Redesigning a minibinder against a SiaC family phosphoprotein domain

An arginine projects from a target helix at this site, with a threonine and a valine one turn away and acidic side chains farther along. The target is a SiaC family regulatory phosphoprotein domain-containing protein from unclassified Bacteroidota, and the binder has 85 residues. All structures and binding changes here are computed, not measured.

Target sequence: MKPLIIEPTFDTPEIVLDKQKGHFSFSGRSMPENPKEFFNPIIEWIDSYMKNPLNETHVIFKLEYFNTVSSRRIMEILEQFSELLNSGNKIKIDWYYEENDLDMKKAGEEFSIIVGIPIETLIVN

Starting binder: MKKIVSIIIKLRADSKADEKAIKKLLDDLKKAFEDSDDDVEFDYKSDNGIFTLYISMDEDDFFEILLFVAREILRFIKKLEKKKQ

Backbone model:
Amino acid sequence: MKPLIIEPTFDTPEIVLDKQKGHFSFSGRSMPENPKEFFNPIIEWIDSYMKNPLNETHVIFKLEYFNTVSSRRIMEILEQFSELLNSGNKIKIDWYYEENDLDMKKAGEEFSIIVGIPIETLIVN
Amino acid sequence: MKKIVSIIIKLRADSKADEKAIKKLLDDLKKAFEDSDDDVEFDYKSDNGIFTLYISMDEDDFFEILLFVAREILRFIKKLEKKKQ
Repeated sequence: MKPLIIEPTFDTPEIVLDKQKGHFSFSGRSMPENPKEFFNPIIEWIDSYMKNPLNETHVIFKLEYFNTVSSRRIMEILEQFSELLNSGNKIKIDWYYEENDLDMKKAGEEFSIIVGIPIETLIVN
Repeated sequence: MKKIVSIIIKLRADSKADEKAIKKLLDDLKKAFEDSDDDVEFDYKSDNGIFTLYISMDEDDFFEILLFVAREILRFIKKLEKKKQ
């Protein structure tokens, strides 16, 4: 399965989805001008990954900002990964926030409740 | 067999500036659901500073969609309060 690697811009996050290395990360700012064009390949990659996932999947979110349209897509991505819990696979989700950005910490906690998946909130060092 | 549930939410704007901002939020929410491939239908109408939201979804998604919409509205209210300070 080929990795999906998207370089960051000011308006779009870095995406690294690599099954062979076991690396799954979303970092930076998310306010894409064309949200469907940006997120659809990511959603499709994760759909394909779920057909034969690793025994343990570790996902890292290190977002600085995201808008409302991105918020819905992040929720959908988390819902996709939450299906690992139903199949008996292990999932670990780390949600990083800057010490002065308690709104971002709260976002990770709220997504955990909404999706029903454990999310560990961690301070960026 | 799918079961559809519907929610109606009313939001009242306190000013013309708030009306514009609420309209922006609701347009963004409508786009968020339209860009998604799920069965969520979202629409709204406004009358005399009151916005009525109409949301329908599969019963199995009720909790998640309700909490998502509530979260986005709350984030927005906090942003409006920060701008006024």

Each candidate is made from, and compared with, the parent, the best design so far. Replaced residues are always the binder's, and the residues they touch are the target's.

1. Ala32 rests against the target's Val69 and Arg72, while Ile65 grazes Arg72. Is Ala32 to Trp with Ile65 to Leu a predicted improvement or a regression? A large regression. No reliable pose emerges, perhaps because tryptophan cannot fit where alanine sits, though neither replacement is tested alone.

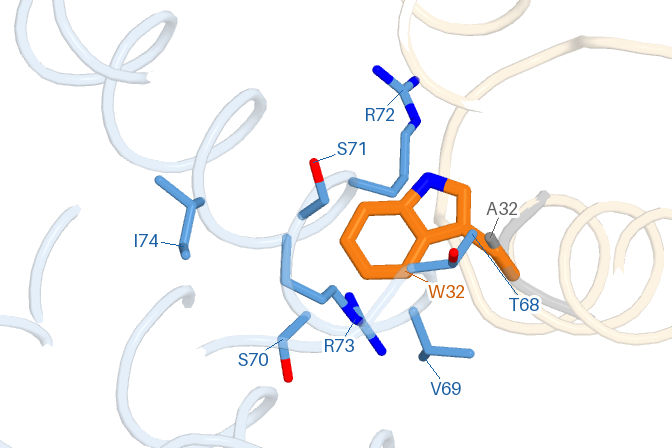
Ala32 to Trp, overlaid on the parent's pose near Val69 and Arg72, with the old side chain gray, the new one orange and target residues blue. In every panel, a dashed line is a polar contact in that particular model; the description keeps to bonds found in a majority of the models.

2. Phe33 leans on the target's Arg72, and Arg75 hydrogen-bonds to the backbone of Phe66. Could Phe33 to Lys with Arg75 to Gln boost binding? No, predicted binding falls sharply, and the complex becomes uncertain. Lysine may repel Arg72, and glutamine may fall short of Phe66.

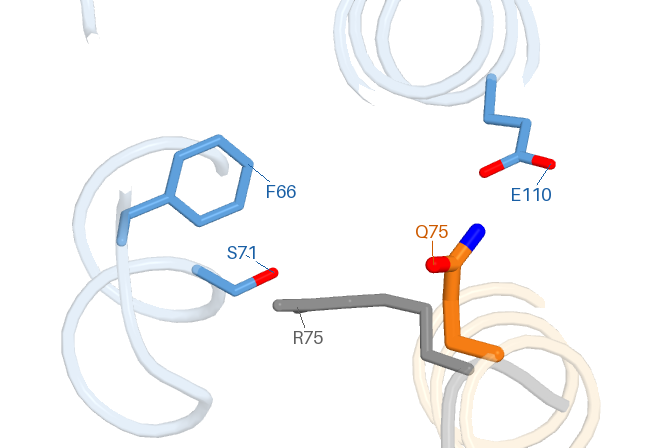
Arg75 to Gln, with the target's Phe66, Ser71 and Glu110.

3. Ala32 touches the target's Val69 and Arg72, Leu67 covers Ile114, and Arg75 bonds to Phe66. Are Ala32 to Ile, Leu67 to Glu and Arg75 to Lys bad news? Yes, very bad for predicted binding. There is no dependable pose, but crowding at 32 or a charge against nonpolar Ile114 could be responsible.

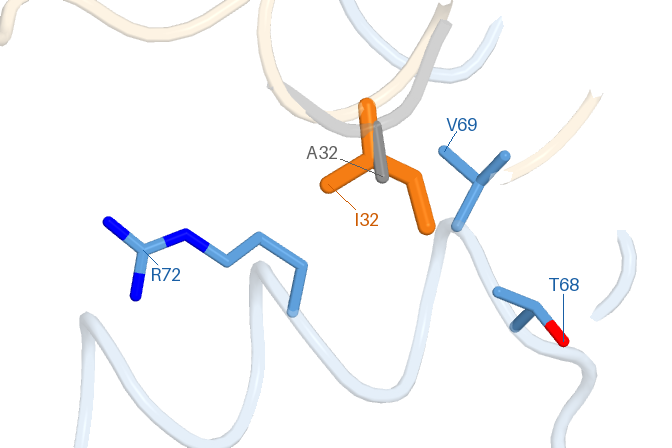
Ala32 to Ile, overlaid on the parent's pose by the target's Thr68, Val69 and Arg72.

4. Loop residue Asp38 forms a salt bridge with the target's Arg72, close to the like-charged Glu76. Is Asp38 to Glu predicted to strengthen or weaken binding? Neither; it stays about the same. The longer acid keeps the bridge, while the binder's Ser36 loses its hydrogen bond to Glu76. The parent stays.

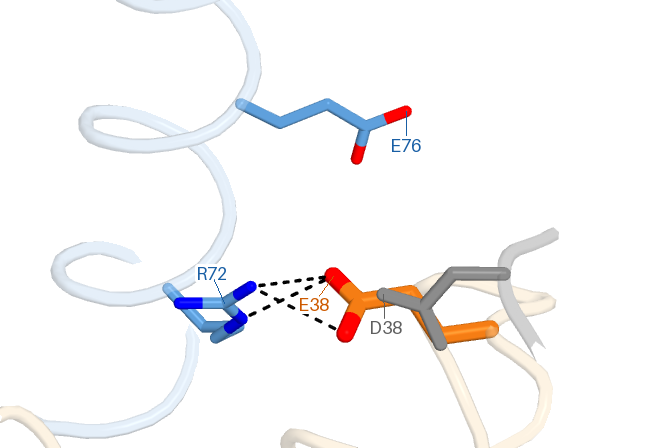
Asp38 to Glu, with the target's Arg72 and Glu76.

5. Glu64 lies by the target's Glu79 and Ile114, Arg71 contacts Ser71, Ala107, Glu110 and Ile114, and Arg75 bonds to Phe66. Do Glu64 to Tyr, Arg71 to Glu and Arg75 to Glu weaken the interaction? Yes, the predicted loss is severe, with no convincing pose. The new acids probably repel Glu110.

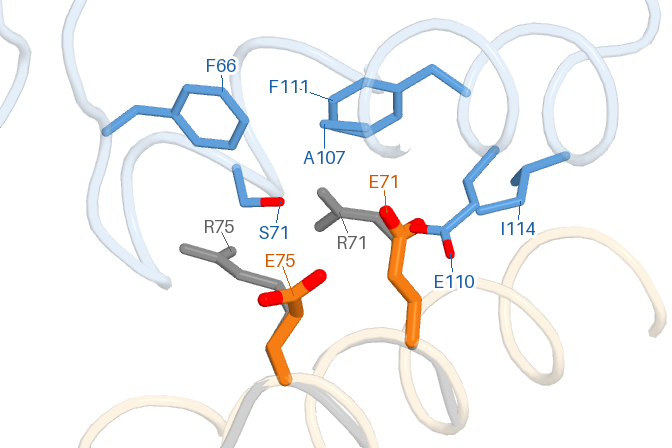
Arg71 to Glu and Arg75 to Glu, overlaid on the parent's pose near the target's Phe66 and Glu110.

6. Ile65 skims the target's Arg72, Leu67 meets Ile114, and Glu72 hydrogen-bonds to Thr68 and Ser71. Do Ile65 to Gln, Leu67 to Tyr and Glu72 to Arg improve or set back predicted binding? They set it far back, leaving the pose uncertain. Arginine cannot accept glutamate's hydrogen bonds, which may be part of the cause.

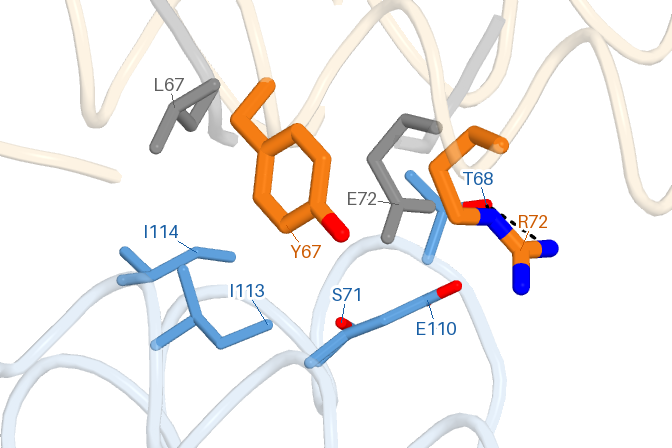
Glu72 to Arg and Leu67 to Tyr, with the target's Thr68, Ser71 and Ile114.

7. Asp35 makes a backbone hydrogen bond with the target's Arg73. Could Asp35 to Trp boost binding? No, predicted binding stays level, and the parent is retained. Tryptophan keeps that bond and covers Pro35 and Val69, but the binder's Lys31 leaves them, suggesting an even trade.

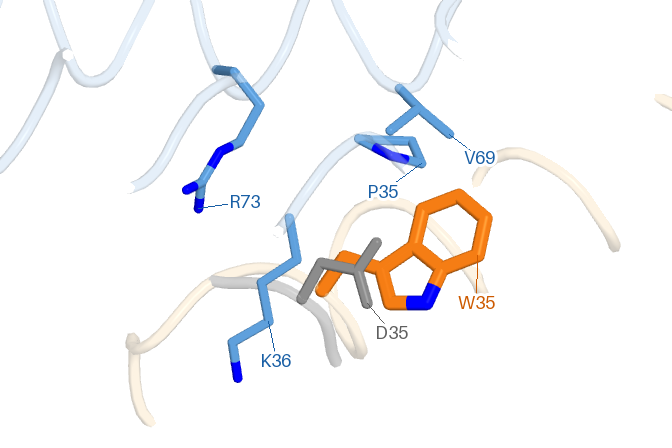
Asp35 to Trp, with the target's Pro35, Val69 and Arg73.

8. Ser36, in the first helix, hydrogen-bonds to the target's Glu76. Is Ser36 to Val bad news? No, it is predicted to be good news, and this candidate becomes the parent. Valine nestles against Arg72, Arg73 and Glu76, whose carbon stems probably suit a nonpolar neighbor. The binder's Asp37 takes over the Arg72 salt bridge from Asp38.

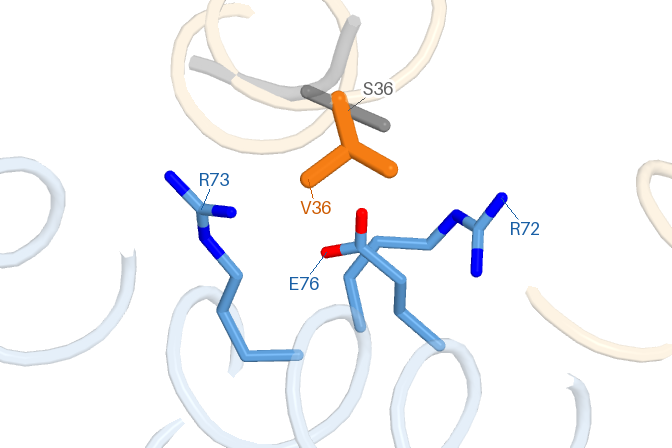
Ser36 to Val, with the target's Arg72, Arg73 and Glu76.

9. Leu29 sits on the target's Thr68, and Asp35 now only brushes Pro35, Lys36, Val69 and Arg73. Are Leu29 to Phe and Asp35 to Val predicted to strengthen or weaken binding? To weaken it greatly. Phenylalanine still meets Thr68 and valine meets Lys36, while the binder's Val36 leaves Glu76. These shifts hardly explain so large a drop.

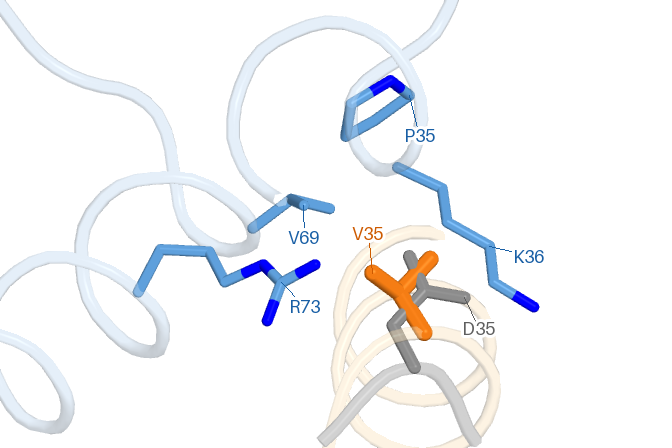
Asp35 to Val, with the target's Pro35, Lys36, Val69 and Arg73.

10. Glu72, in the second helix, hydrogen-bonds to the target's Thr68 and Ser71. Does Glu72 to Asp weaken the interaction? Yes, the modelled interaction is far weaker. Aspartate scarcely reaches Thr68, both bonds vanish, and the binder's Arg75 loses its bond to Phe66. With charge unchanged, length appears to matter.

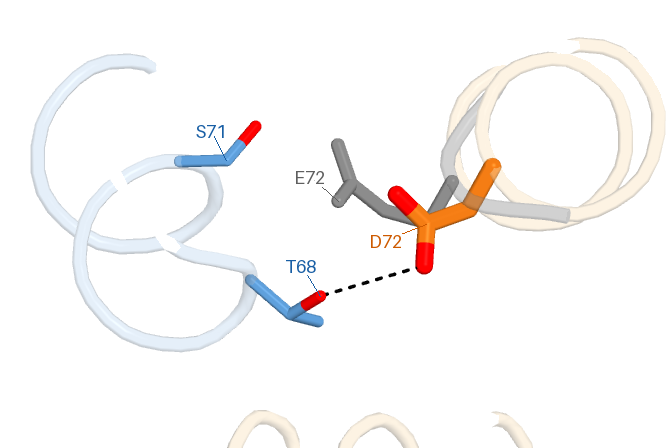
Glu72 to Asp, with the target's Thr68 and Ser71.

11. Starting again from the glutamate bonded to the target's Thr68 and Ser71, is Glu72 to Thr an improvement or a regression? A predicted regression, though milder than with aspartate. Threonine only grazes Thr68, so it too seems too short to bond.

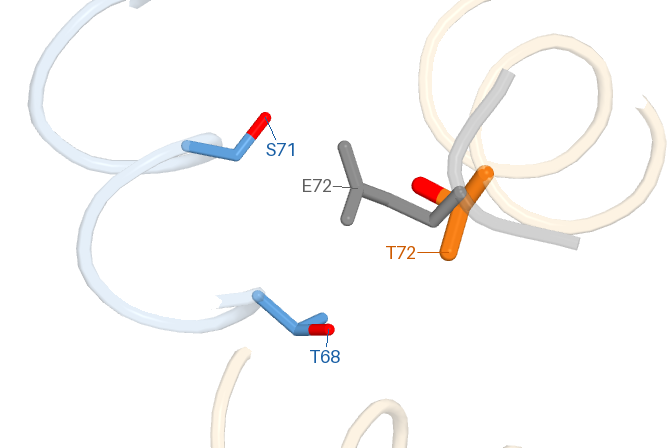
Glu72 to Thr, with the target's Thr68 and Ser71.

12. Glu64 faces a like charge, the target's Glu79. Could Glu64 to Arg boost binding? Yes, a gain is predicted, and the replacement is kept. Arginine bridges to Glu79 and lies against Met75. Turning repulsion into attraction apparently outweighs having the target's Arg72 nearby.

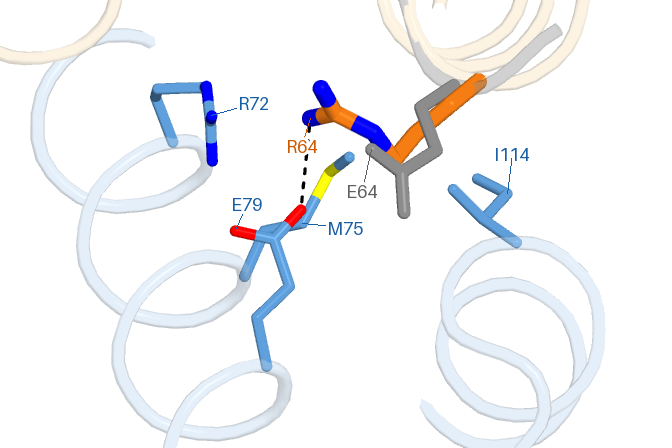
Glu64 to Arg, with the target's Arg72, Met75 and Glu79.

13. Neither Asp43, on a strand, nor Asp61, in the second helix, steadily touches the target. Are Asp43 to Asn and Asp61 to Lys bad news? No, predicted binding improves, and both are carried forward. Neither new residue makes steady contact, but the binder's Arg64 now reaches Ile114 and Val115, bonding to the latter's backbone. The benefit seems indirect, possibly electrostatic.

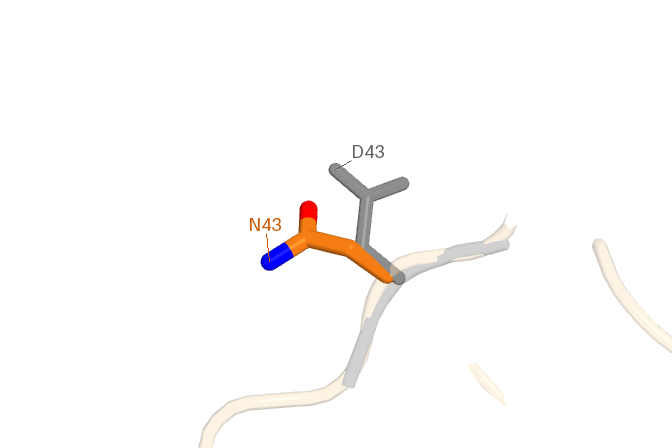
Asp43 to Asn, with no target residue near enough to draw.

14. Asp35 brushes the target around Lys36, Asp37 pairs with Arg72, and Lys82 pairs with Asp103. Are Asp35 to Glu, Asp37 to Glu and Lys82 to Val predicted to strengthen or weaken binding? To weaken it. Glu35 gains a salt bridge to Arg73 and a bond to Lys36, but losing the bridges at 37 and 82 may cost more.

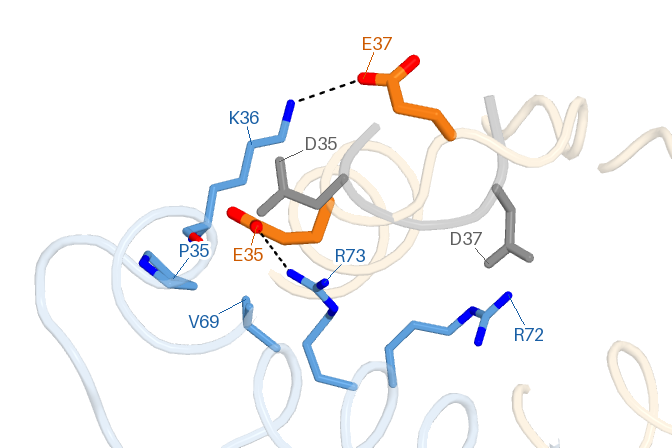
Asp35 to Glu and Asp37 to Glu, with the target's Lys36, Arg72 and Arg73.

15. Leu25 grazes the target's Thr68, Phe33 now has no steady partner, and Lys79 grazes Tyr65. Do Leu25 to Phe, Phe33 to Ile and Lys79 to Glu weaken the interaction? No, it is predicted to tighten, giving a new parent. The binder's Ala32 shifts from Arg72 onto Thr68 and Val69. The new residues' contacts do not explain the gain: Phe25 still only grazes, Ile33 stays clear, and the new glutamate nears acidic Asp103.

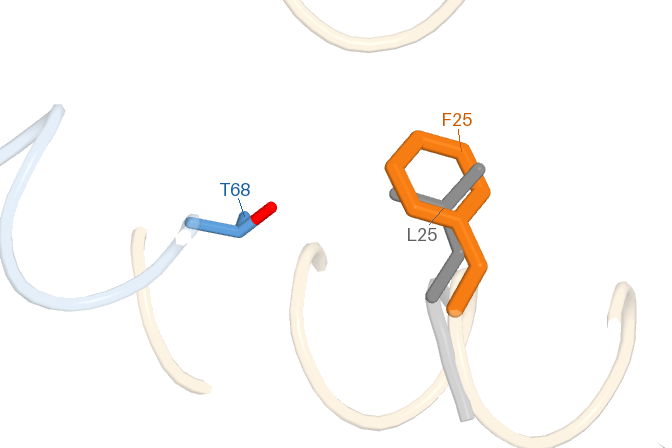
Leu25 to Phe, with the target's Thr68.

16. Arg71 touches the target's Ala107 and pairs with Glu110, while Lys78 skims Asp103. Is Arg71 to Phe with Lys78 to Ser an improvement or a regression? Neither; predicted binding is on par, and the parent stays. Phenylalanine covers Glu110 and Ile114, and the binder's Arg75 picks up the Glu110 bridge, perhaps compensating.

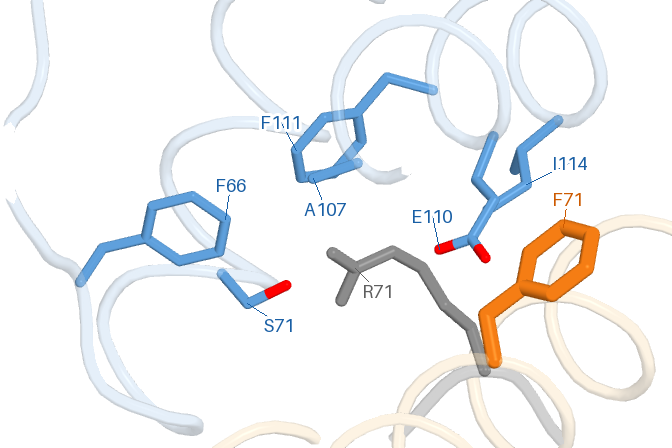
Arg71 to Phe, with the target's Ala107, Glu110 and Ile114.

17. Asp37 pairs with the target's Arg72, Phe68 lies across Ser71, Arg72 and Met75, and Glu72 bonds to Thr68 and Ser71. Could Asp37 to Ile, Phe68 to Glu and Glu72 to Leu boost binding? No, predicted binding drops steeply, with no trustworthy pose. Removing polar anchors and aromatic packing together is probably too much.

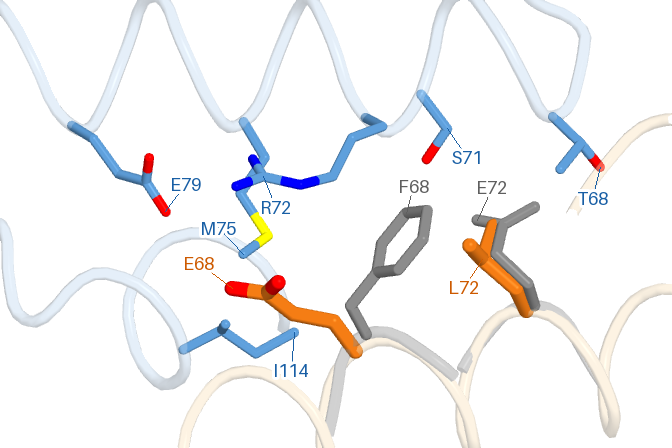
Phe68 to Glu and Glu72 to Leu, overlaid on the parent's pose by the target's Thr68, Ser71, Arg72 and Met75.

18. Asp37 holds the salt bridge to the target's Arg72. Is Asp37 to Ala bad news? Yes, predicted binding declines. Alanine makes no steady contact, and the binder's Val36 leaves Arg73. Asp38 resumes the bridge, but seems an incomplete substitute.

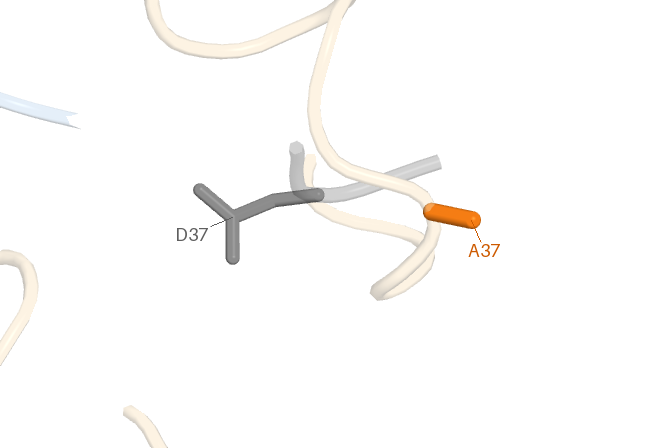
Asp37 to Ala, with the old binder overlaid on the new pose and no target residue near enough to draw.

The best design is candidate 15, predicted to bind far better than the start, with a confidently modelled interface. It carries Leu25 to Phe, Phe33 to Ile, Ser36 to Val, Asp43 to Asn, Asp61 to Lys, Glu64 to Arg and Lys79 to Glu.

Final binder: MKKIVSIIIKLRADSKADEKAIKKFLDDLKKAIEDVDDDVEFNYKSDNGIFTLYISMDEDKFFRILLFVAREILRFIKELEKKKQ

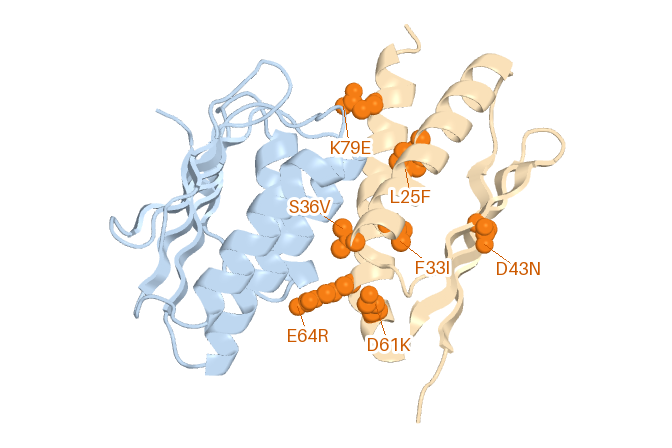
The final complex, with the target pale blue, the binder pale orange and the changed side chains as orange spheres.

What does this target want? Single replacements give the clearest evidence. The predictions favor valine at binder position 36 against the target's Arg72, Arg73 and Glu76, and aspartate at 37 to pair with Arg72. They also favor arginine at 64 opposite Glu79, and glutamate at 72, long enough to reach Thr68 and Ser71.

Less certainly, since these change only in groups, they favor keeping the binder's small Ala32, nonpolar Leu29 and Leu67, aromatic Phe68 and basic Arg75 and Lys82. Binder positions 35, 38 and 71 allow some variation. The predictions argue against shortening 72 or removing the acid at 37, and more tentatively against bulk at 32 or acids facing the target's Ile114 and Glu110.